# Design review: a minibinder for a bacterial tautomerase family protein

Target, a bacterial tautomerase family protein: MPSTVIEVRRSYETAEEIAIIDAVHEALVVAFRIPEKDKHIRLIVHEPHRFATPPDLSHADRATMVTIDCFAGRSADAKRRLYAEIVRRLEVHGIPADHVTIVVRDLELGFEVEV

Starting binder: DDDDDDDYYDLIYLFDLKAKGITYRFYKLDDDDDDDDDDLFFVEDDNGIVWVYNRKSFLKFIDYLLSLQ

A model of the two together, with the target as the first chain:
């Protein structure tokens, strides 16, 4: 845990899609300090008409949304580091930083603490 | 070992704006590049949604939120 979905508006070559997944995973490893083996990421390719973007993106076909479900309690510093790491690592693979949207959803634990 | 991570990827808090009951937190990406033309800005809302803007789009978004006041 965390659980992550990456949504894109085009397919990439297989090796590039793997690299995109790995880039987001390494951002999570660095920012949230999770084990490298704790990798739970899906990549979903949408047809462009099913993934609307702002009209003035320079590379609209490279619009990318990253949705992360994680246990609540991560610090604001860790989350901010995660945002920056995702953006910078995806830039290496040709995804402009201002084409990235990130959603972090804090998952509450399913029990009450009785202390 | 505090030297290893401090210089890479910092978001500098700028300010908050509240519009239509939602609080938006505004940050600037602090990198070592002195070129202001490539500045990146981040906006985080109460729902955990984060948008990344260049300077022009960032200012347009701020103007839009202020128009809702």
């Amino acid at each position: 845990m965390p659980s992550t979905v990456i949504e894109v508006r085009r397919s990439y070559e297989t090796a590039e899609e793997i690299a995109i997944i790995d880039a987001v995973h390494e951002a999570l490893v660095v920012a949230f300090r999770i084990p490298e083996k704790d990798k739970h990421i899906r990549l979903i390719v949408h047809e462009p008409h099913r993934f609307a973007t702002p009209p003035d993106l320079s590379h609209a076909d490279r619009a990318t949304m990253v949705t992360i479900d994680c246990f609540a309690g991560r610090s604001a510093d860790a989350k901010r580091r995660l945002y920056a790491e995702i953006v910078r690592r995806l830039e290496v693979h040709g995804i402009p930083a201002d084409h990235v949207t990130i959603v972090v959803r804090d998952l509450e634990l399913g029990f009450e603490v009785e202390v | 070992d505090d030297d290893d991570d401090d210089d890479y990827y910092d978001l500098i808090y700028l300010f908050d704006l509240k519009a239509k009951g939602i609080t938006y937190r505004f940050y600037k990406l602090d990198d070592d590049d002195d070129d202001d033309d490539d500045d990146l800005f981040f906006v985080e809302d109460d729902n955990g949604i984060v948008w990344v803007y260049n300077r022009k789009s960032f200012l347009k978004f701020i103007d839009y939120l202020l128009s809702l006041q």

All structures and binding effects here are computed estimates, which only experiments could confirm.

## L11Y + D31E + G48V

In the starting binder, the first parent, L11 lies against target R80, Y83 and A84, D31 forms a salt bridge with target R88, and G48 shares a backbone hydrogen bond with target V104. With the three replacements, predicted affinity decreases, and the parent stays.

Y11 hydrogen-bonds to target D77 and R80 but leaves Y83 and A84, and binder E44 also loses target Y83. E31 keeps the salt bridge, while V48 loses the backbone bond. Poorer helix packing and strand pairing are both plausible causes.

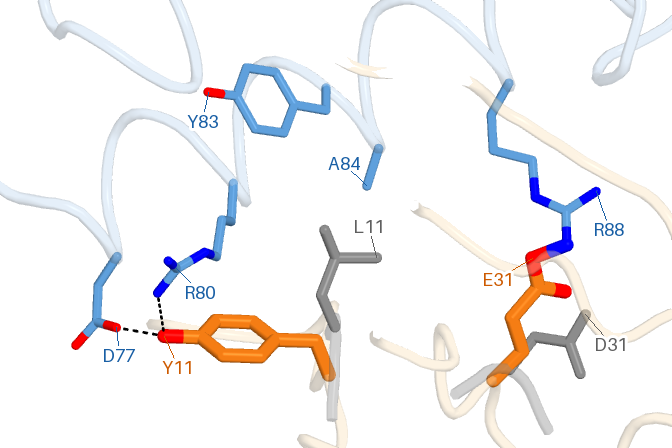
L11Y + D31E near target D77, R80, Y83, A84 and R88, with old side chains gray, new ones orange and target residues blue. Each close-up shows one of several predicted models, with close polar atoms joined by dashes; the text counts only contacts that most of the models share.

## D5E + Y9N + Y27W + L40V

Binder D5 only grazes target R33 and R81, whereas Y9, Y27 and L40 rest on target R88, R80 and A97, respectively. This candidate is predicted to bind worse and is set aside.

N9 leaves the target, E5 stays peripheral, W27 reaches target R80 and Y83, and V40 retains A97. Binder L11 and E44 stop packing against target Y83, which may outweigh new polar contacts from binder Y8 and D10.

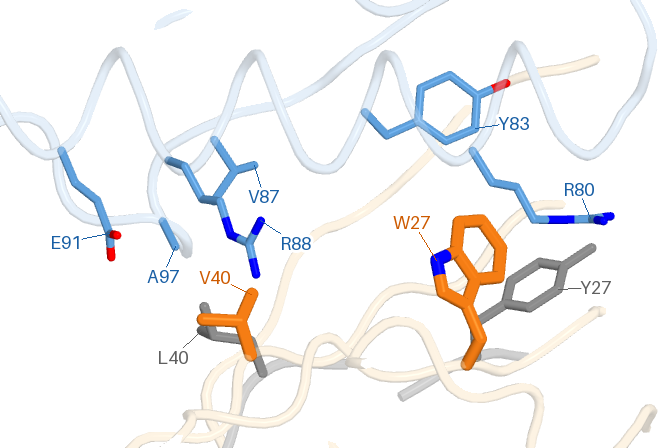
L40V + Y27W beside target R80, Y83, V87 and A97.

## Y9E + L40H + F42Q

The parent sets Y9 against target R88, L40 against A97, and F42 against Y83 and V87. Predicted affinity decreases sharply, so none of these replacements is kept.

The complex cannot be modelled reliably, leaving the new contacts unknown. Putting polar groups on a largely nonpolar patch is a likely cost.

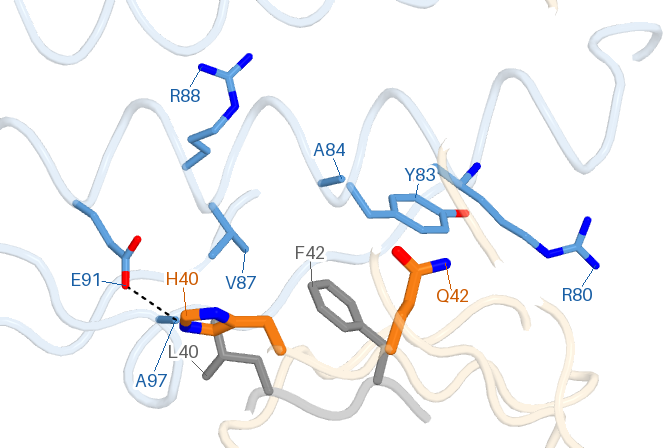
F42Q + L40H with target Y83, V87, R88 and A97.

## Y9N + S57R

Binder Y9 leans on target R88, and S57, in the binder's helix, has no lasting partner on the target. The candidate is predicted to bind better and becomes the parent.

N9 hydrogen-bonds to the backbone of target D77 and touches R80. Binder R57 forms salt bridges with target D56 and D98 and bonds to the D98 backbone. A long, positive side chain reaching two acids could explain the gain, though neither replacement is tested alone.

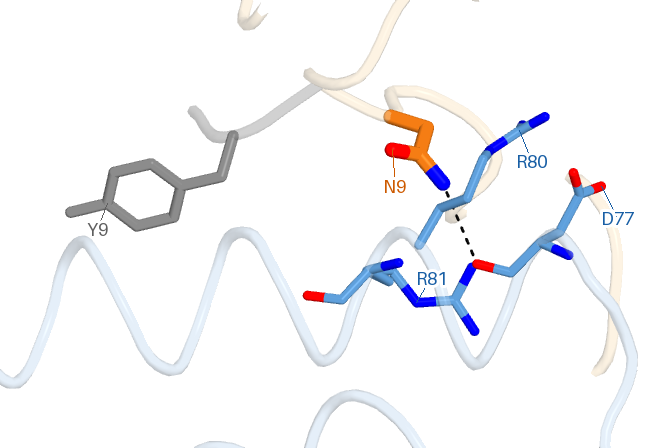
Y9N near target D77, R80 and R81, with the old binder laid onto the new pose.

## L29H + V50G + R57F

Binder L29 skims target A84 and R88. V50 contacts target Y83 and I102 and pairs with the I102 backbone, while R57 bridges target D56 and D98. The result is a large decrease in predicted affinity, and the parent stands.

No dependable binding mode emerges. Glycine probably leaves a cavity and loosens the pairing strand, and phenylalanine cannot form salt bridges.

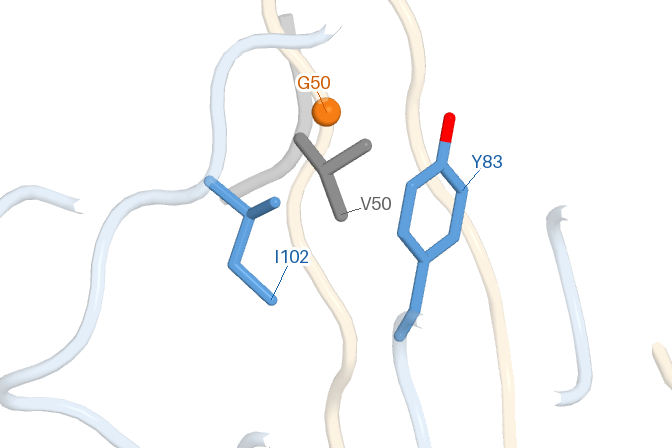
V50G opposite target Y83 and I102.

## D4H + D10W + G48T + R57H

Binder D4 is off the interface, D10 pairs with target R88, G48 bonds to the target V104 backbone, and R57 engages target D56 and D98. Predicted to bind much worse, this candidate is dropped.

H4 remains free, and T48 keeps the backbone bond. W10 rests on target A84, and H57 hydrogen-bonds to target D56. The lost salt bridges at binder positions 10 and 57 may together account for the decline.

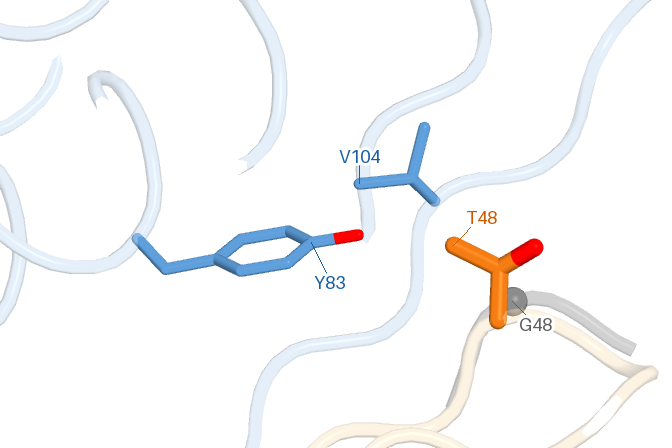
G48T with target Y83 and V104.

## D6E + L11Y + W51T

Of these binder residues, only L11 holds the target, through target R80, Y83 and A84. Predicted affinity decreases, leaving the parent in place.

E6 stays clear, and T51 brushes target V100 and T101. Y11 retains only target R80, and binder E44 loses its hydrogen bond to target Y83. Both L11Y candidates show this pattern, suggesting that tyrosine fits here less well than the smaller leucine.

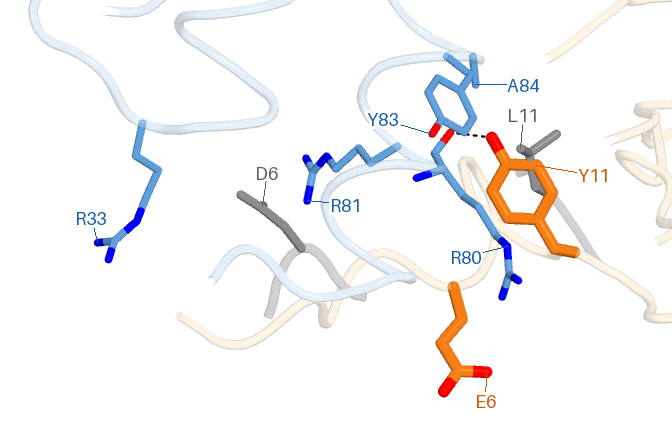
L11Y + D6E near target R33, R80, R81, Y83 and A84.

## Y8E + D39M

Y8 and D39 sit in binder loops without persistent target contacts. Predicted affinity is essentially unchanged, and the parent is retained.

E8 just reaches target R81, and M39 finds no partner, so both positions appear peripheral.

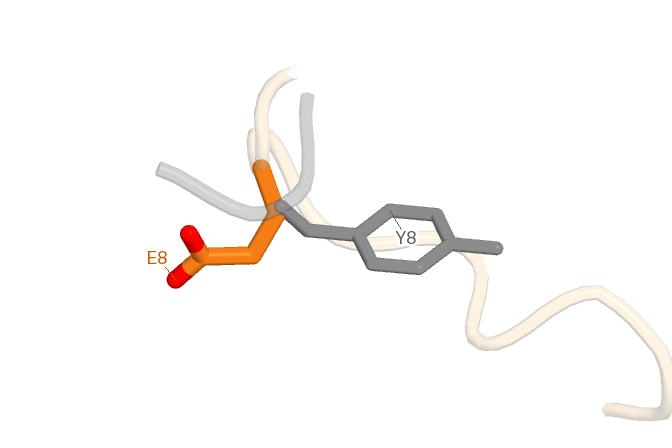
Y8E, with no target residue close enough to draw.

## L40F + F42Q + I49R + Y53H

Binder L40 covers target A97, F42 covers Y83 and V87, I49 meets V103, and Y53 skims D98. This candidate is predicted to bind far worse and is discarded.

Its placement is too uncertain to describe contacts. Both F42Q candidates end this way, consistent with a need for the phenyl ring, but both also replace L40.

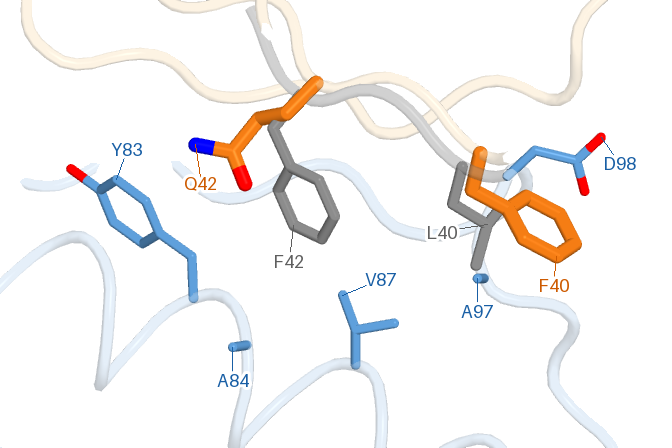
F42Q + L40F beside target Y83, A84, V87, A97 and D98.

## W51R + N54K + F61E

Binder N54 hydrogen-bonds to target D98, while W51 and F61 make no sustained contact. Predicted affinity increases, and all three replacements carry forward.

K54 lies against target D98, R51 grazes target V100 and T101, and E61 remains off the interface. Binder R57 loses its bonds to target D98. Added positive charge near that acid might help, but the contacts do not clearly explain the gain.

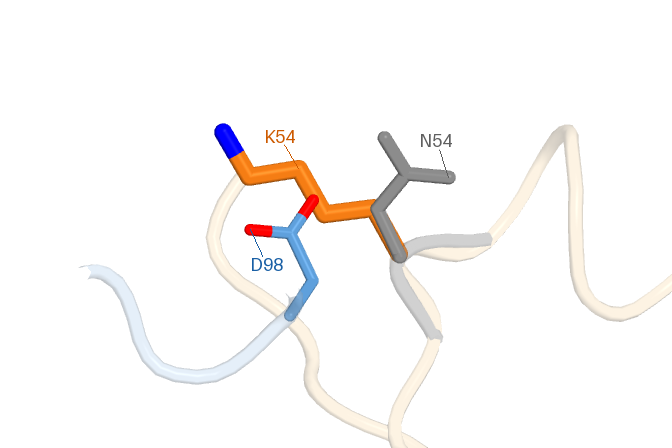
N54K next to target D98.

## Y8E + R25Y + Y27F + Y53F

Binder Y27 rests on target R80, Y8 and Y53 lightly touch target R81 and D98, respectively, and R25 has no stable partner. The candidate is predicted to bind better, making it the new parent.

E8, F27 and F53 preserve those contacts, Y25 brushes target R80, and binder E44 gains a salt bridge to it. Removing R25, whose positive charge approaches target R80 in several earlier candidates, may favor that bridge, although its effect is not isolated.

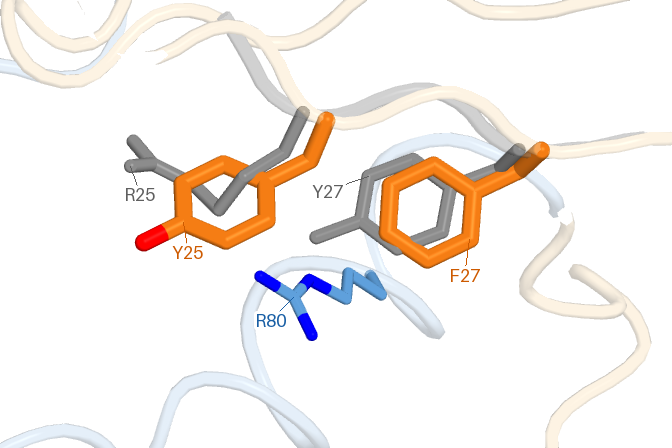
Y27F + R25Y around target R80.

## D4A + D30E + R51K + R57E

Binder D4 is free, and the D30 backbone bonds to target R88. R51 grazes target V100, and R57 now only skims target D56, L57 and D98. Predicted affinity holds about level, so the parent continues.

E30 keeps the backbone bond, A4 and K51 contribute little contact, and E57 sits near the like-charged target D56. Tolerance of this charge reversal suggests that binder R57 matters little in this parent.

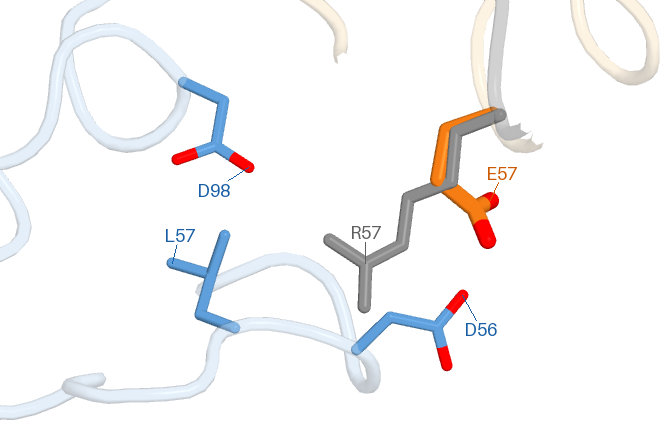
R57E near target D56, L57 and D98.

## D3P + K20R

Neither D3 nor K20, both in binder loops, engages the target. The candidate is predicted to bind about as well as the parent and is not adopted.

Both new residues also stay off the interface, which probably explains the tolerance. Binder N9 picks up contact with target R80 without evident benefit.

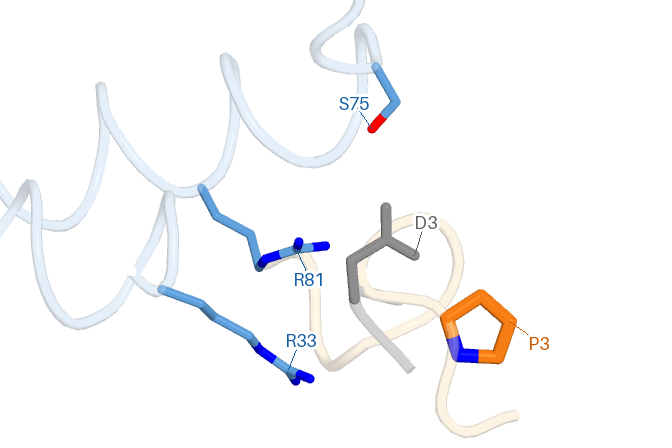
D3P with target R33, S75 and R81.

## D3K + N9R + R51M

Binder N9 sits against target R81, R51 just reaches target V100, and D3 is unengaged. Here predicted affinity decreases, and the replacements are dropped.

R9 gives up target R81 and only grazes A84, while K3 stays free and M51 stays marginal. The lost contact may matter, as may adding positive charge to a loop beside the target's arginine-rich helix.

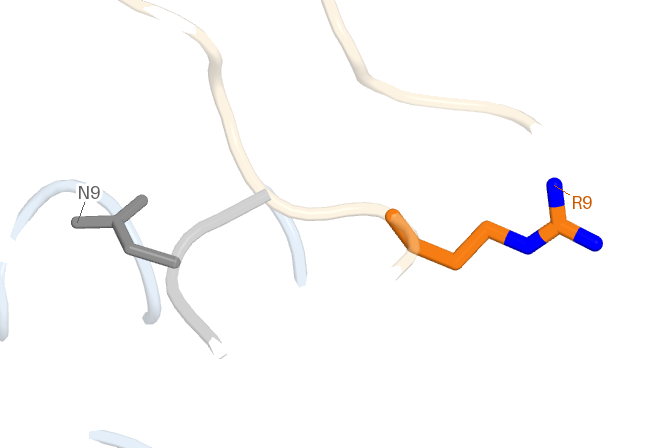
N9R, with the old binder laid onto the new pose and no target residue near enough to draw.

## E44W + I49L + F53M

Binder E44 forms a salt bridge with target R80 and both touches and hydrogen-bonds to Y83. I49 skims target T101 to V103, and F53 skims D98. The candidate is predicted to bind worse than the parent, which remains.

W44 keeps the Y83 interactions and reaches target A76 and K79, but the salt bridge disappears and binder L11 loses target A84. With L49 and M53 still marginal, the extra bulk seems a poor substitute for the charge.

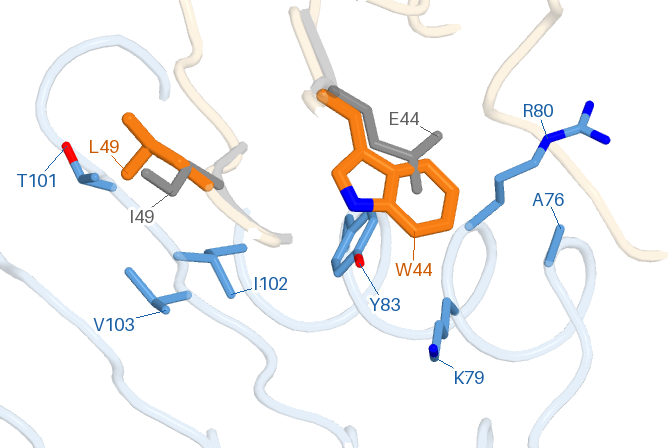
E44W + I49L among target A76, K79, R80, Y83 and T101 to V103.

## E44R + V52I

Binder E44 links target R80 and Y83, and V52 rests on target A97 and D98. Predicted affinity decreases with this pair, so neither is kept.

I52 adds contacts with target V87 and V100. R44 still touches target Y83 but loses both polar bonds, and binder D30 releases target R88. As with tryptophan, removing the acid that complements target R80 is a likely cost, so the value of V52I alone is unresolved.

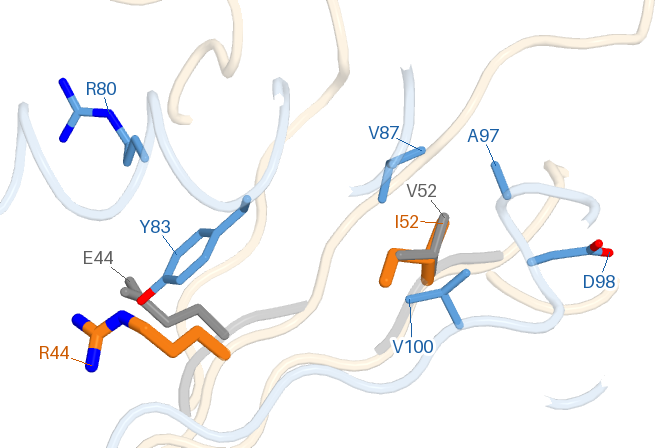
V52I + E44R with target R80, Y83, V87, A97, D98 and V100.

## N9W + F42L + V50L + R57I

Binder F42 and V50 both meet target Y83, with F42 also on V87 and V50 on I102. N9 touches target R81, and binder R57 is at the interface's edge. Predicted affinity decreases steeply, and the parent is kept.

There is no trustworthy model of this complex. Since leucine is also nonpolar, shape may matter at binder positions 42 and 50, though the other replacements could contribute.

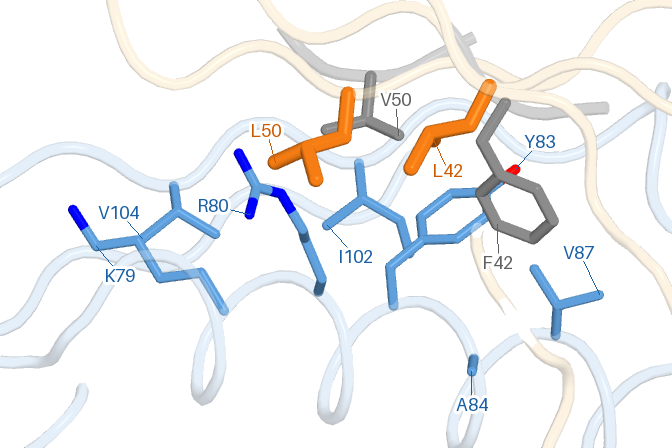
V50L + F42L near target Y83, V87, I102 and V104.

## D30N + D39S + L40V + E61F

The binder's D30 backbone bonds to target R88, and L40 meets target A97. D39 and E61 lie outside the interface. With little change in predicted affinity, the parent stays.

N30 and V40 preserve their contacts, and S39 and F61 add none. Binder L11 loses target Y83 while D10 and L29 gain target A84, shifts that may offset one another.

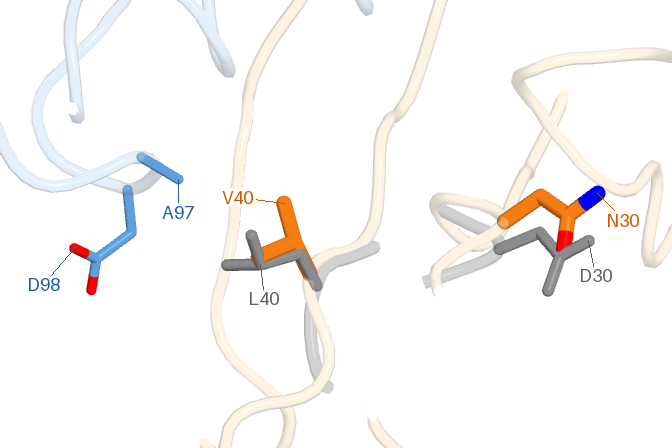
L40V + D30N with target A97 and D98.

## Y8E + Y9N + R25Y + Y27F + W51R + Y53F + N54K + S57R + F61E

The best design overall carries these replacements. It is predicted to bind far better than the starting binder, and its interface is modelled with confidence.

Final binder: DDDDDDDENDLIYLFDLKAKGITYYFFKLDDDDDDDDDDLFFVEDDNGIVRVFKRKRFLKEIDYLLSLQ

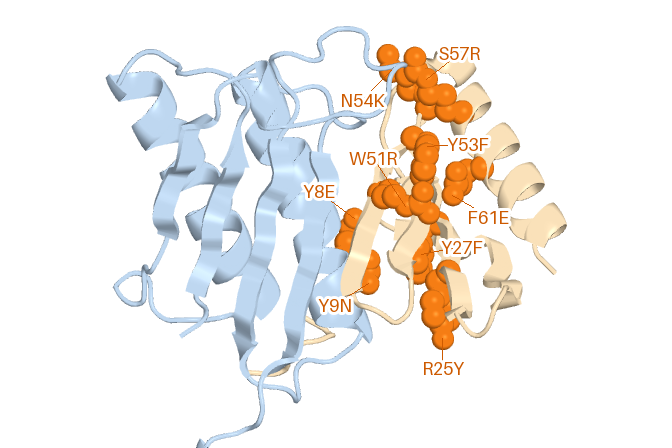
The final complex, with the target pale blue, the binder pale orange and side chains that differ from the start as orange spheres.

The predictions favor a binder that pairs with the target's strand and covers the neighboring helix. Binder G48 and V50 supply backbone bonds to target V104 and I102. Leucine at 11, phenylalanine at 42 and valine at 50 surround target Y83, while aliphatic residues at 40 and 52 cover target A97.

Around this nonpolar center, the models favor acids facing the target's arginines: binder E44 for target R80 and the Y83 hydroxyl, and D10 for target R88. An aromatic ring at binder position 27 lies on target R80, preferably with a neutral residue at 25. Asparagine at 9 and a basic residue near target D98 accompany predicted gains, though always alongside other replacements.

The predictions argue against tyrosine at binder position 11, losing the acid at 44, adding positive charge to the N-terminal loop, and changing the shape or polarity of F42 and V50. Replacements at outlying positions such as 20 and 39 make little predicted difference.